Student: The target is a LuxR-family transcriptional regulator from Truepera radiovictrix, perhaps one domain of it: MRIYADTSATRARVAALLAARPPARPLTLIVDDRPGYALAQLIAVARSSAPTLVVTANRSPFYLHDLLGFGPQGLAVVGREPVDFADLAQRVARGETFYEGPPLPPDPLTERERTVLRLLATGHTNAAIARRLGLSGGRVSNLVMSVREKVGVENRVQLALAYFDLLSLWQEMLAGA
The starting binder is a 70-residue minibinder: MSDFDIDDFFSEDLLDLDEDEFSAAIIRIVLAFAAYWSEFGGDDDFLRRFIRALADLIRRHRRRQRRRRR

Computed backbone of the complex, before any changes:
């Protein structure tokens, strides 16, 4: 049983809950308690033979489509209520495959647009994106513009905020000024 | 108490970056703050001050870039 979480407090709390009701076999549990944490861990655990469970509070369809693209056995989108980590882990340990979260519309982004959004949202410049993808800077700029239109935001920073489900909070805090 | 100073997230050197580099830096700052918030939390006043400082920095960068193009 491996538990990945950005904070030690979250790791310890989840470990205690699982020790009280352990799953029938080992699995990898990723708690997405920081923006982008689950993405980074899914890449890192690609060699693991254990089934993977991801738990996130991010409700963005753009982010959730990316998580699902990595093929976790279970993905749960949680709210403010206490999470039954032991139940989720037991379901994955039994071989269950599930997505529990908001209904996902079809992905409006092309695969290239999705890759551009992921790299942009994790802090890459257009120049770095162009280099990684073998594209011209002009082509990347056009892809970013297309993604902005499809996501429905005004600028690059708002794109990243929307991908990490932070845009509403950002706008709320600015309006309270 | 001695808390995280919001000014520790920002440097005047950021204002000299071009728009591509500046936007990437802002996004990385947001992600670093989110990691801090994930571990320590805080009150709404701190969160509001951070977001306002970041919005102000974005506004100042736009202003400086307009001047430099003349």
């Amino acid at each position: 049983m491996r538990i990945y979480a950005d904070t030690s407090a979250t790791r310890a709390r989840v470990a205690a809950l699982l020790a009280a009701r352990p799953p029938a076999r080992p699995l990898t549990l990723i708690v997405d308690d920081r923006p982008g944490y689950a993405l980074a861990q899914l890449i890192a655990v690609a060699r693991s033979s254990a089934p993977t469970l991801v738990v996130t509070a991010n409700r963005s369809p753009f982010y959730l489509h990316d998580l699902l693209g990595f093929g976790p056995q279970g993905l749960a989108v949680v709210g403010r209520e206490p999470v039954d980590f032991a139940d989720l882990a037991q379901r994955v340990a039994r071989g269950e495959t599930f997505y529990e979260g908001p209904p996902l519309p079809p992905d409006p982004l092309t695969e290239r647009e999705r890759t551009v959004l992921r790299l942009l949202a994790t802090g890459h410049t257009n120049a770095a994106i162009a280099r990684r993808l073998g594209l011209s800077g002009g082509r990347v700029s056009n892809l970013v513009m297309s993604v902005r239109e499809k996501v429905g935001v005004e600028n690059r920073v708002q794109l990243a905020l929307a991908y990490f489900d932070l845009l509403s909070l950002w706008q709320e805090m600015l309006a309270g000024a | 108490m001695s808390d995280f100073d919001i000014d520790d997230f920002f440097s005047e050197d950021l204002l000299d970056l071009d728009e591509d580099e500046f936007s990437a830096a802002i996004i990385r700052i947001v992600l670093a703050f989110a990691a801090y918030w994930s571990e320590f939390g805080g009150d709404d006043d701190f969160l509001r001050r951070f977001i306002r400082a970041l919005a102000d920095l974005i506004r100042r960068h736009r202003r400086r870039q307009r001047r430099r193009r003349r």
Where do the two meet?

Tutor: Two binder helices do the work: residues 20 to 40 lie on helix 2, and 46 to 58 on helix 3. On the target, helix 2 runs past a polar patch (T125, N126, A127, R156), then F164, then the loop residues R34 and P35. Helix 3 covers a greasy strip: L169, W170, M173 and L174. Every structure here is a model, and every verdict on binding comes from a computed interface score, not an experiment.

Student: Take D20→E plus E39→D first. What do the old residues do?

Tutor: D20 touches the target's T125 and N126, its side chain hydrogen-bonds to the backbone of N126 and A127, and it forms a salt bridge with R156. E39 only grazes T7. The mutant ranks far lower, so the parent sequence stays. The model gives no reliable placement, so new contacts can't be read. Both substitutions keep the charge but change side-chain length, which may matter at well-connected D20.

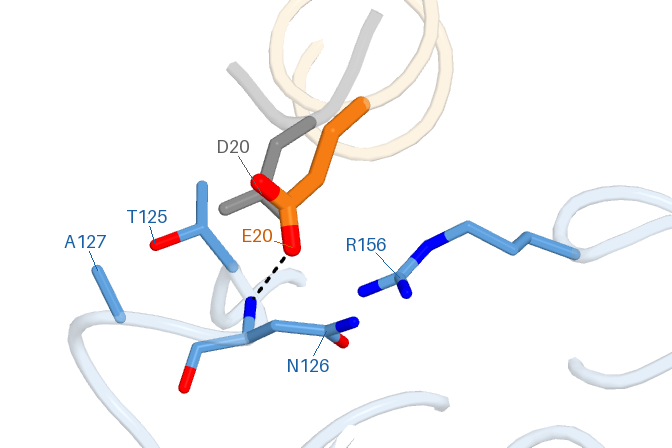
Close-up of D20→E near target residues T125, N126, A127 and R156, with the old side chain gray, the new one orange and the target blue. Each close-up shows one of several predicted models, with close polar atoms joined by dashes; some don't hold up in repeat predictions, and the text doesn't count them.

Student: Next, E21→R plus L47→F. Is L47 the important one?

Tutor: It has more contact: L47 lies against L169 and M173 on the target, while E21 just brushes T125. Computed binding goes down sharply, and the parent sequence is kept. Yet F47 still reaches L169 and M173, and R21 still brushes T125. The visible loss is elsewhere, where the binder's A55 leaves L174. That alone hardly explains so large a drop.

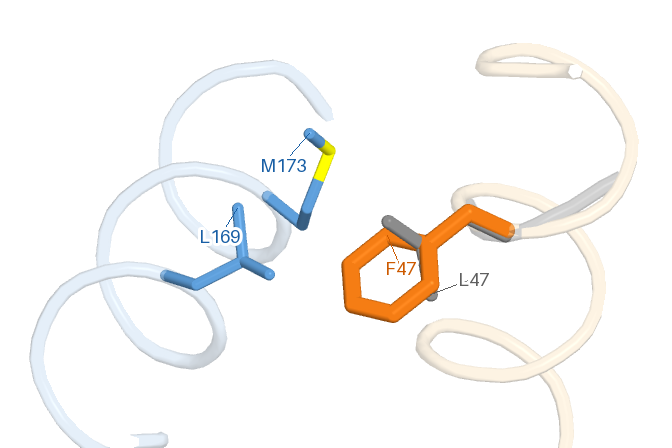
Close-up of L47→F beside target residues L169 and M173.

Student: What about S23→L plus S38→E?

Tutor: S23 sits against the target's R156. S38 touches R34, and its side chain hydrogen-bonds to the backbone of D33. This mutant is predicted to bind far more weakly, so nothing carries forward. No dependable pose comes out. One possible reason is that E38 brings negative charge close to the acidic D33.

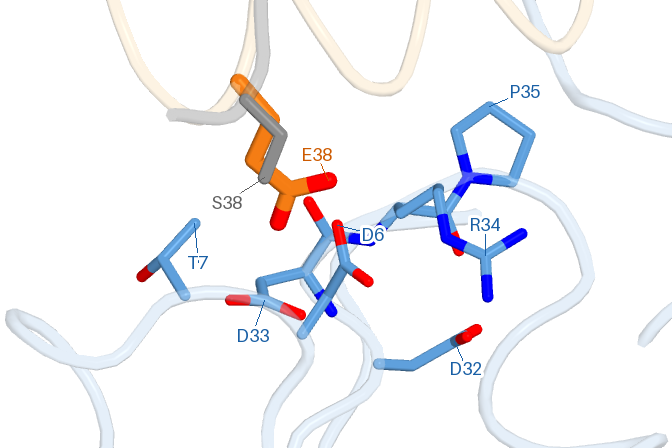
Close-up of S38→E, laid onto the earlier design's pose, near target residues D6, T7, D32, D33, R34 and P35.

Student: Now a four-part mutant: E21→M, S23→D, L31→N and S38→Y.

Tutor: Of these, only L31 is new to us: it fills space against the target's T122 and F164. The modelled interface deteriorates badly, the parent sequence stands, and the new side chains can't be placed with confidence. N31 would set a polar amide against greasy F164, a plausible cost, but four simultaneous substitutions can't be untangled.

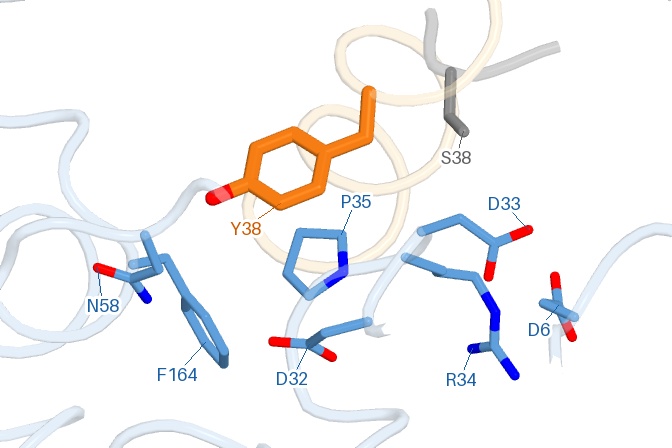
Close-up of S38→Y near target residues D6, D32, D33, R34, P35, N58 and F164.

Student: Then L31→F plus E39→A keeps position 31 greasy. Does that help?

Tutor: L31 has the same T122 and F164 contacts to protect, and E39 still has only its faint touch on T7. Predicted binding is greatly reduced, and the parent sequence remains. Again the model settles on no trustworthy pose. Phenylalanine is bulkier than leucine, so size may be the trouble, though E39→A is not excluded.

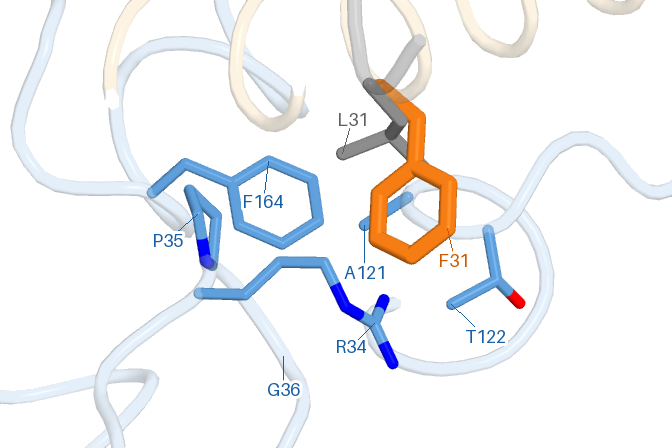
Close-up of L31→F near target residues R34, P35, G36, A121, T122 and F164.

Student: D20→R plus A24→Q comes next.

Tutor: D20 holds the polar patch described earlier, and A24 rests on T125 beside it. The mutant ranks far below the parent sequence, which is retained, and its contacts are unresolved. R20 would face the target's R156 with like charge where there was a salt bridge, so repulsion is a reasonable inference.

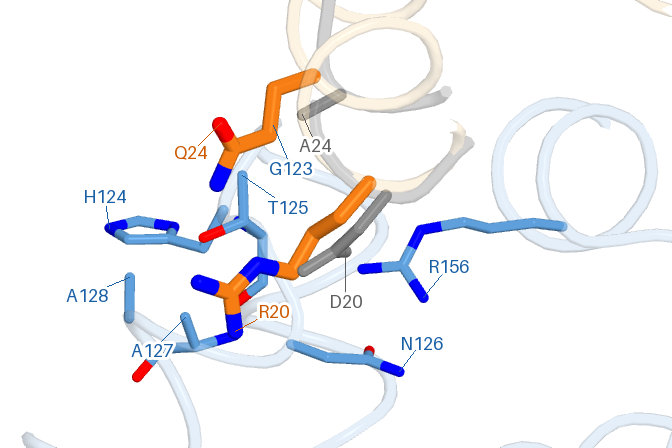
Close-up of D20→R and A24→Q, laid onto the earlier design's pose, near target residues G123, H124, T125, N126, A127, A128 and R156.

Student: And E39→R plus L54→Q? The second puts a polar group on helix 3.

Tutor: L54 packs against the target's W170, and E39 barely meets T7. Here computed binding goes up, and this mutant becomes the parent sequence. R39 now rests firmly on T7, Q54 hydrogen-bonds to W170, and the binder's V30 and F50 also reach W170. In exchange, S38 loses its hydrogen bond to D33 and A55 its contact with L174. Positive R39 may also suit nearby acidic D6. The two substitutions can't be credited separately.

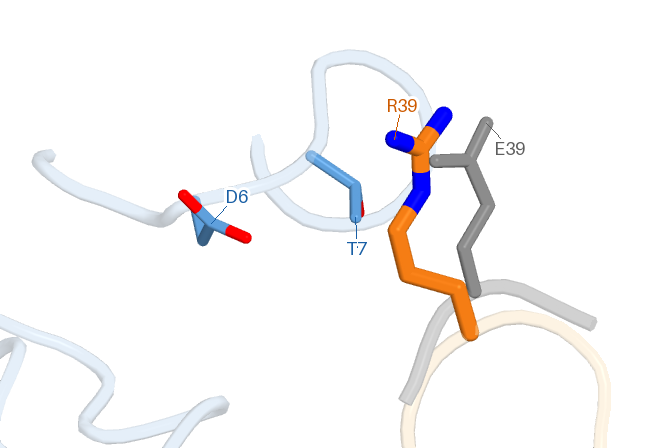
Close-up of E39→R near target residues D6 and T7.

Student: On that new parent, L31→W plus I58→V.

Tutor: L31 still covers T122 and F164, while I58 grazes V157. The mutant ranks far lower, and the parent sequence is unchanged. Oddly, W31 keeps both contacts and adds a side-chain hydrogen bond to the backbone of P35, while V58 loses its faint touch. The contacts don't account for the fall; tryptophan's bulk is only a suspect.

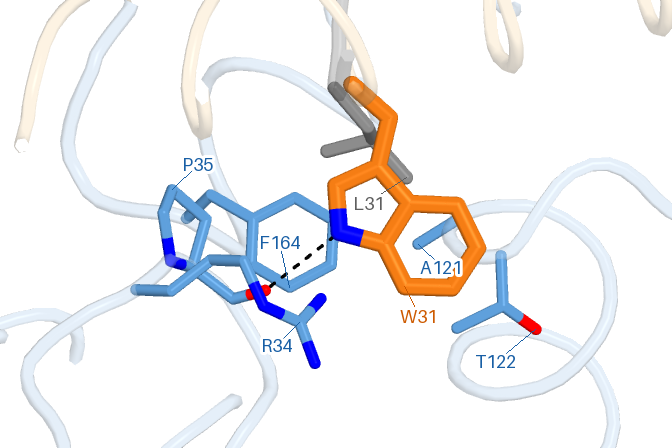
Close-up of L31→W near target residues R34, P35, A121, T122 and F164.

Student: How about I51→V plus R52→L?

Tutor: I51 is buried among the target's W170, M173 and L174. R52 brushes M173, L174, G176 and A177 without settling on any. The modelled interface improves, and both substitutions carry forward. V51 keeps all three partners, L52 now packs on A177, and the binder's F33 gains W170. A greasy leucine plausibly suits the small, nonpolar A177, but the pair shares the credit.

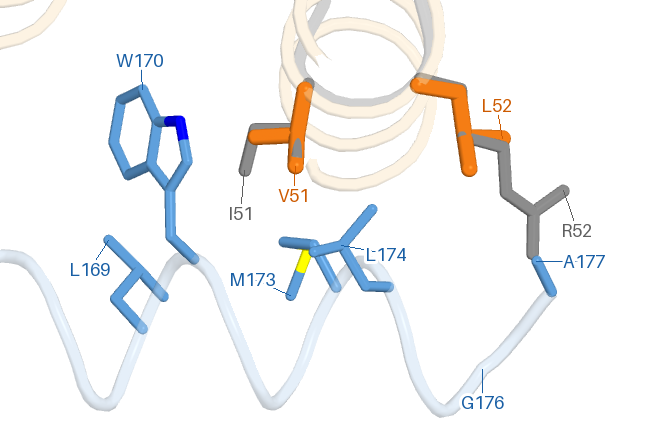
Close-up of I51→V and R52→L near target residues L169, W170, M173, L174, G176 and A177.

Student: R28→V, A35→I, R39→Q and R48→K together?

Tutor: R28 touches G123, and its side chain hydrogen-bonds to that residue's backbone. A35 rests on R34, R39 on T7 and R48 on M173. Predicted binding is reduced by a wide margin, the parent sequence stays, and no clear pose emerges. Valine's side chain can't hydrogen-bond, so losing the G123 link is one likely cost among four changes.

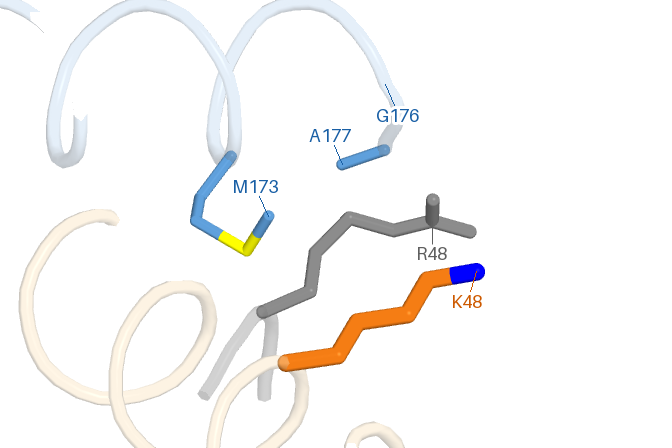
Close-up of R48→K near target residues M173, G176 and A177.

Student: A34→E plus V51→T?

Tutor: A34 lies on the target's P35, and V51 on the W170, M173 and L174 cluster. The mutant is predicted to bind much more weakly, so the parent sequence holds. T51 keeps all its partners. E34 touches P35 and L166, D20 gains a salt bridge with R156, and L31 loses T122. A charged glutamate against nonpolar P35 and L166 may be unfavorable.

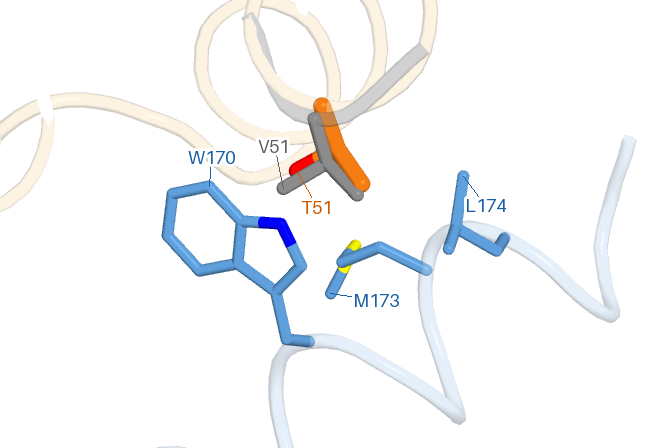
Close-up of V51→T near target residues W170, M173 and L174.

Student: R39→E plus V51→I, which returns isoleucine to position 51?

Tutor: R39 packs on T7, and V51 sits in the same cluster as before. This one ranks lower, a plain drop but not a collapse, and the parent sequence is kept. E39 only skims T7, I51 keeps its three partners, and F33 lets go of W170. E39 also brings negative charge back near D6, a likely contributor, though the pair isn't separated.

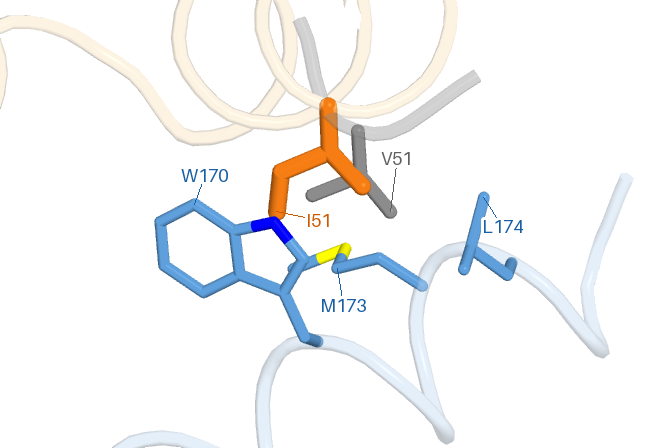
Close-up of V51→I near target residues W170, M173 and L174.

Student: A24→S, I26→V, L47→Y and V51→L?

Tutor: A24 sits on T125, I26 on V157, L47 on L169 and M173, and V51 on its usual trio. Computed binding falls steeply, and the parent sequence survives. With no confident placement, the contacts offer no explanation. Y47 is larger and more polar than leucine, which may hurt in that greasy strip, but any of the four could be responsible.

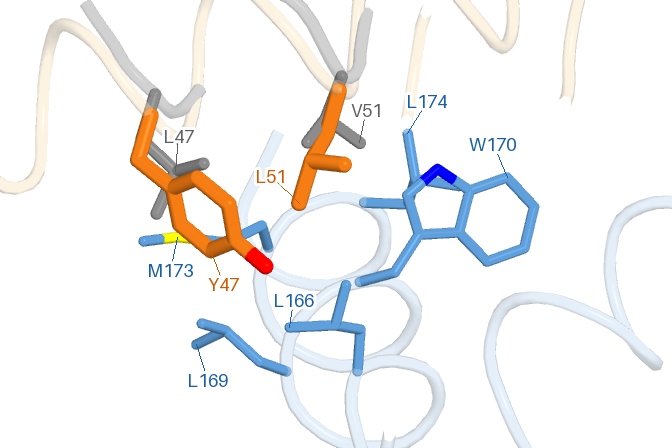
Close-up of V51→L and L47→Y near target residues L166, L169, W170, M173 and L174.

Student: V51→T again, now with I58→E?

Tutor: V51 has the same three partners, and I58 scarcely meets V157. Predicted binding is essentially unchanged, so the parent sequence stays. T51 keeps every contact, and E58 still just skims V157. Threonine is close to valine in size, which may be why it is tolerated. That shifts suspicion for the earlier A34→E plus V51→T result towards A34→E.

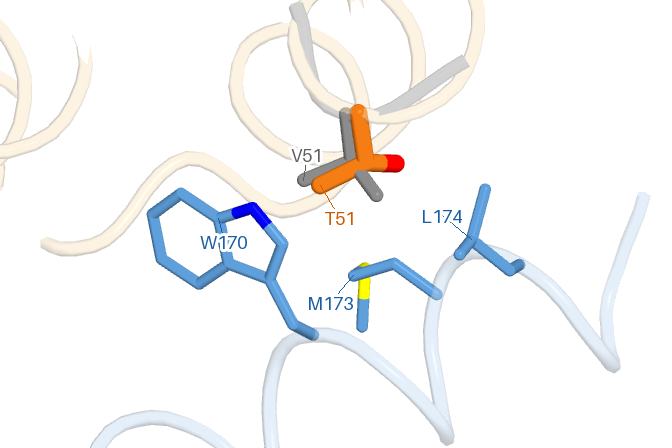
Close-up of V51→T in the mutant with I58→E, near target residues W170, M173 and L174.

Student: R28→Y plus R48→K?

Tutor: R28 holds G123 and its backbone; R48 rests on M173. The mutant ranks far lower, leaving the parent sequence in place, and the pose is unreliable. Tyrosine lacks arginine's charge and differs in shape, so the G123 contact may suffer. Since R48→K has also accompanied R28→V, its own effect stays hidden.

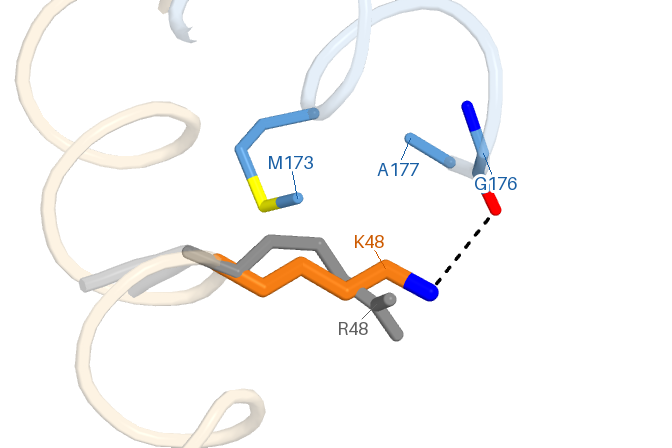
Close-up of R48→K in the mutant with R28→Y, near target residues M173, G176 and A177.

Student: D20→L plus I26→F?

Tutor: In the current parent, D20 touches T125 and N126 and hydrogen-bonds to the backbone of N126 and A127; I26 packs on V157. The modelled interface deteriorates severely, the parent sequence stays, and no pose can be trusted. Leucine's side chain can't make those hydrogen bonds, a probable part of the loss.

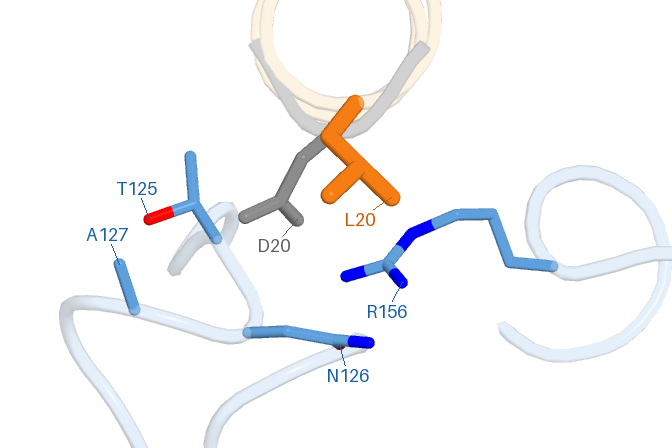
Close-up of D20→L near target residues T125, N126, A127 and R156.

Student: D20→T, R28→T, L31→Y and A35→W?

Tutor: These four hold the polar patch, G123, the T122 and F164 pocket, and R34 respectively. Predicted binding is far weaker, and the parent sequence remains. This time the whole binder shifts: T20 lands near L174 and A177, T28 on L166, L169 and W170, Y31 on L169, and W35 on G79. A24 and I27 lose contacts too. Replacing several anchors at once may undo the original docking.

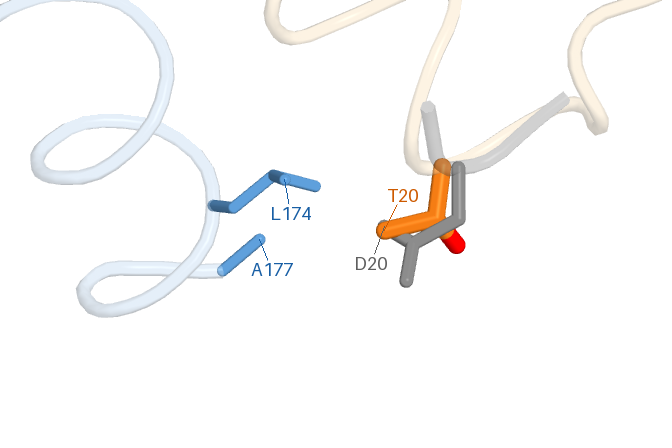
Close-up of D20→T, with the old binder laid onto the new pose, near target residues L174 and A177.

Student: S38→A, F40→H, F46→L and L57→V? Do these even touch the target?

Tutor: Only S38 does, resting on R34. The mutant ranks higher and becomes the parent sequence. None of the four new side chains makes a steady target contact. Elsewhere, W37 gains L169 while L31 loses T122. Those changes don't clearly explain the gain, and the four substitutions can't be ranked against one another.

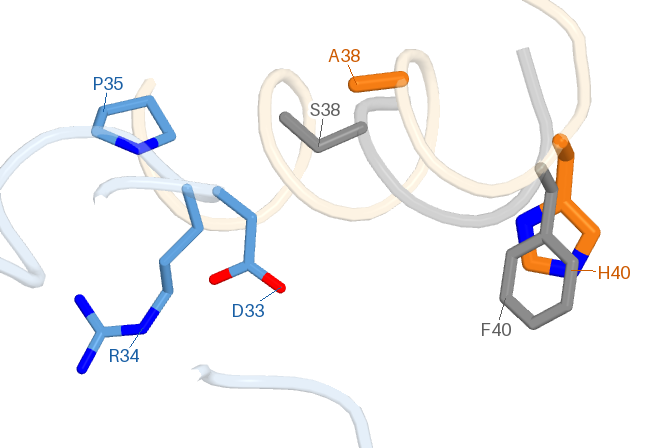
Close-up of S38→A and F40→H near target residues D33, R34 and P35.

Student: So which design is best overall?

Tutor: That latest parent, which ranks far higher than the starting design. It combines S38→A, E39→R, F40→H, F46→L, I51→V, R52→L, L54→Q and L57→V: MSDFDIDDFFSEDLLDLDEDEFSAAIIRIVLAFAAYWARHGGDDDLLRRFVLAQADVIRRHRRRQRRRRR
Its modelled interface is confident, and R39 now forms a salt bridge with the target's D6.

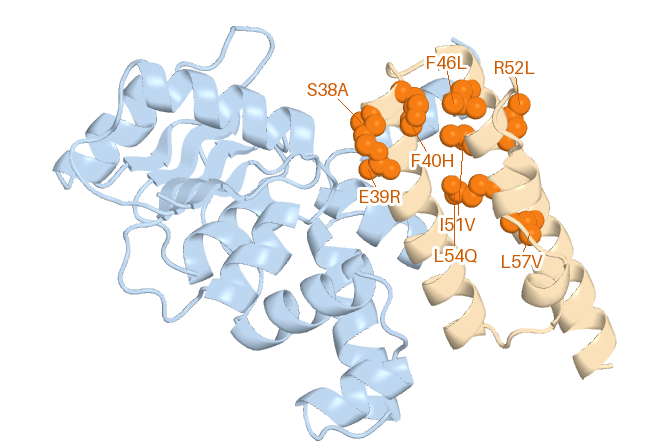
The whole final complex, target pale blue and binder pale orange, with side chains that differ from the start as orange spheres.

Student: What does this target want from a binder?

Tutor: The predictions favor aspartate at 20, facing T125, N126 and A127; glutamate, arginine, leucine and threonine all appear in mutants that fall far. They favor arginine at 28 for the G123 backbone, and leucine at 31 against F164, where asparagine, phenylalanine, tryptophan and tyrosine all accompany large losses. Position 47 also favors leucine, over L169 and M173, rather than an aromatic ring.

Beside W170, M173 and L174, position 51 accepts valine or threonine. Glutamine at 54 can hydrogen-bond to W170, and leucine at 52 suits A177. Near D6 and T7, arginine at 39 looks better than an acid. Small residues seem best at 24, 34, 35 and 38, and it seems wise to avoid acid at 34 and 38.

Keep some doubt: every mutant carries at least two substitutions, so these are leanings, not proofs. R48→K in particular remains unresolved, and whether any of these designs really binds is unknown.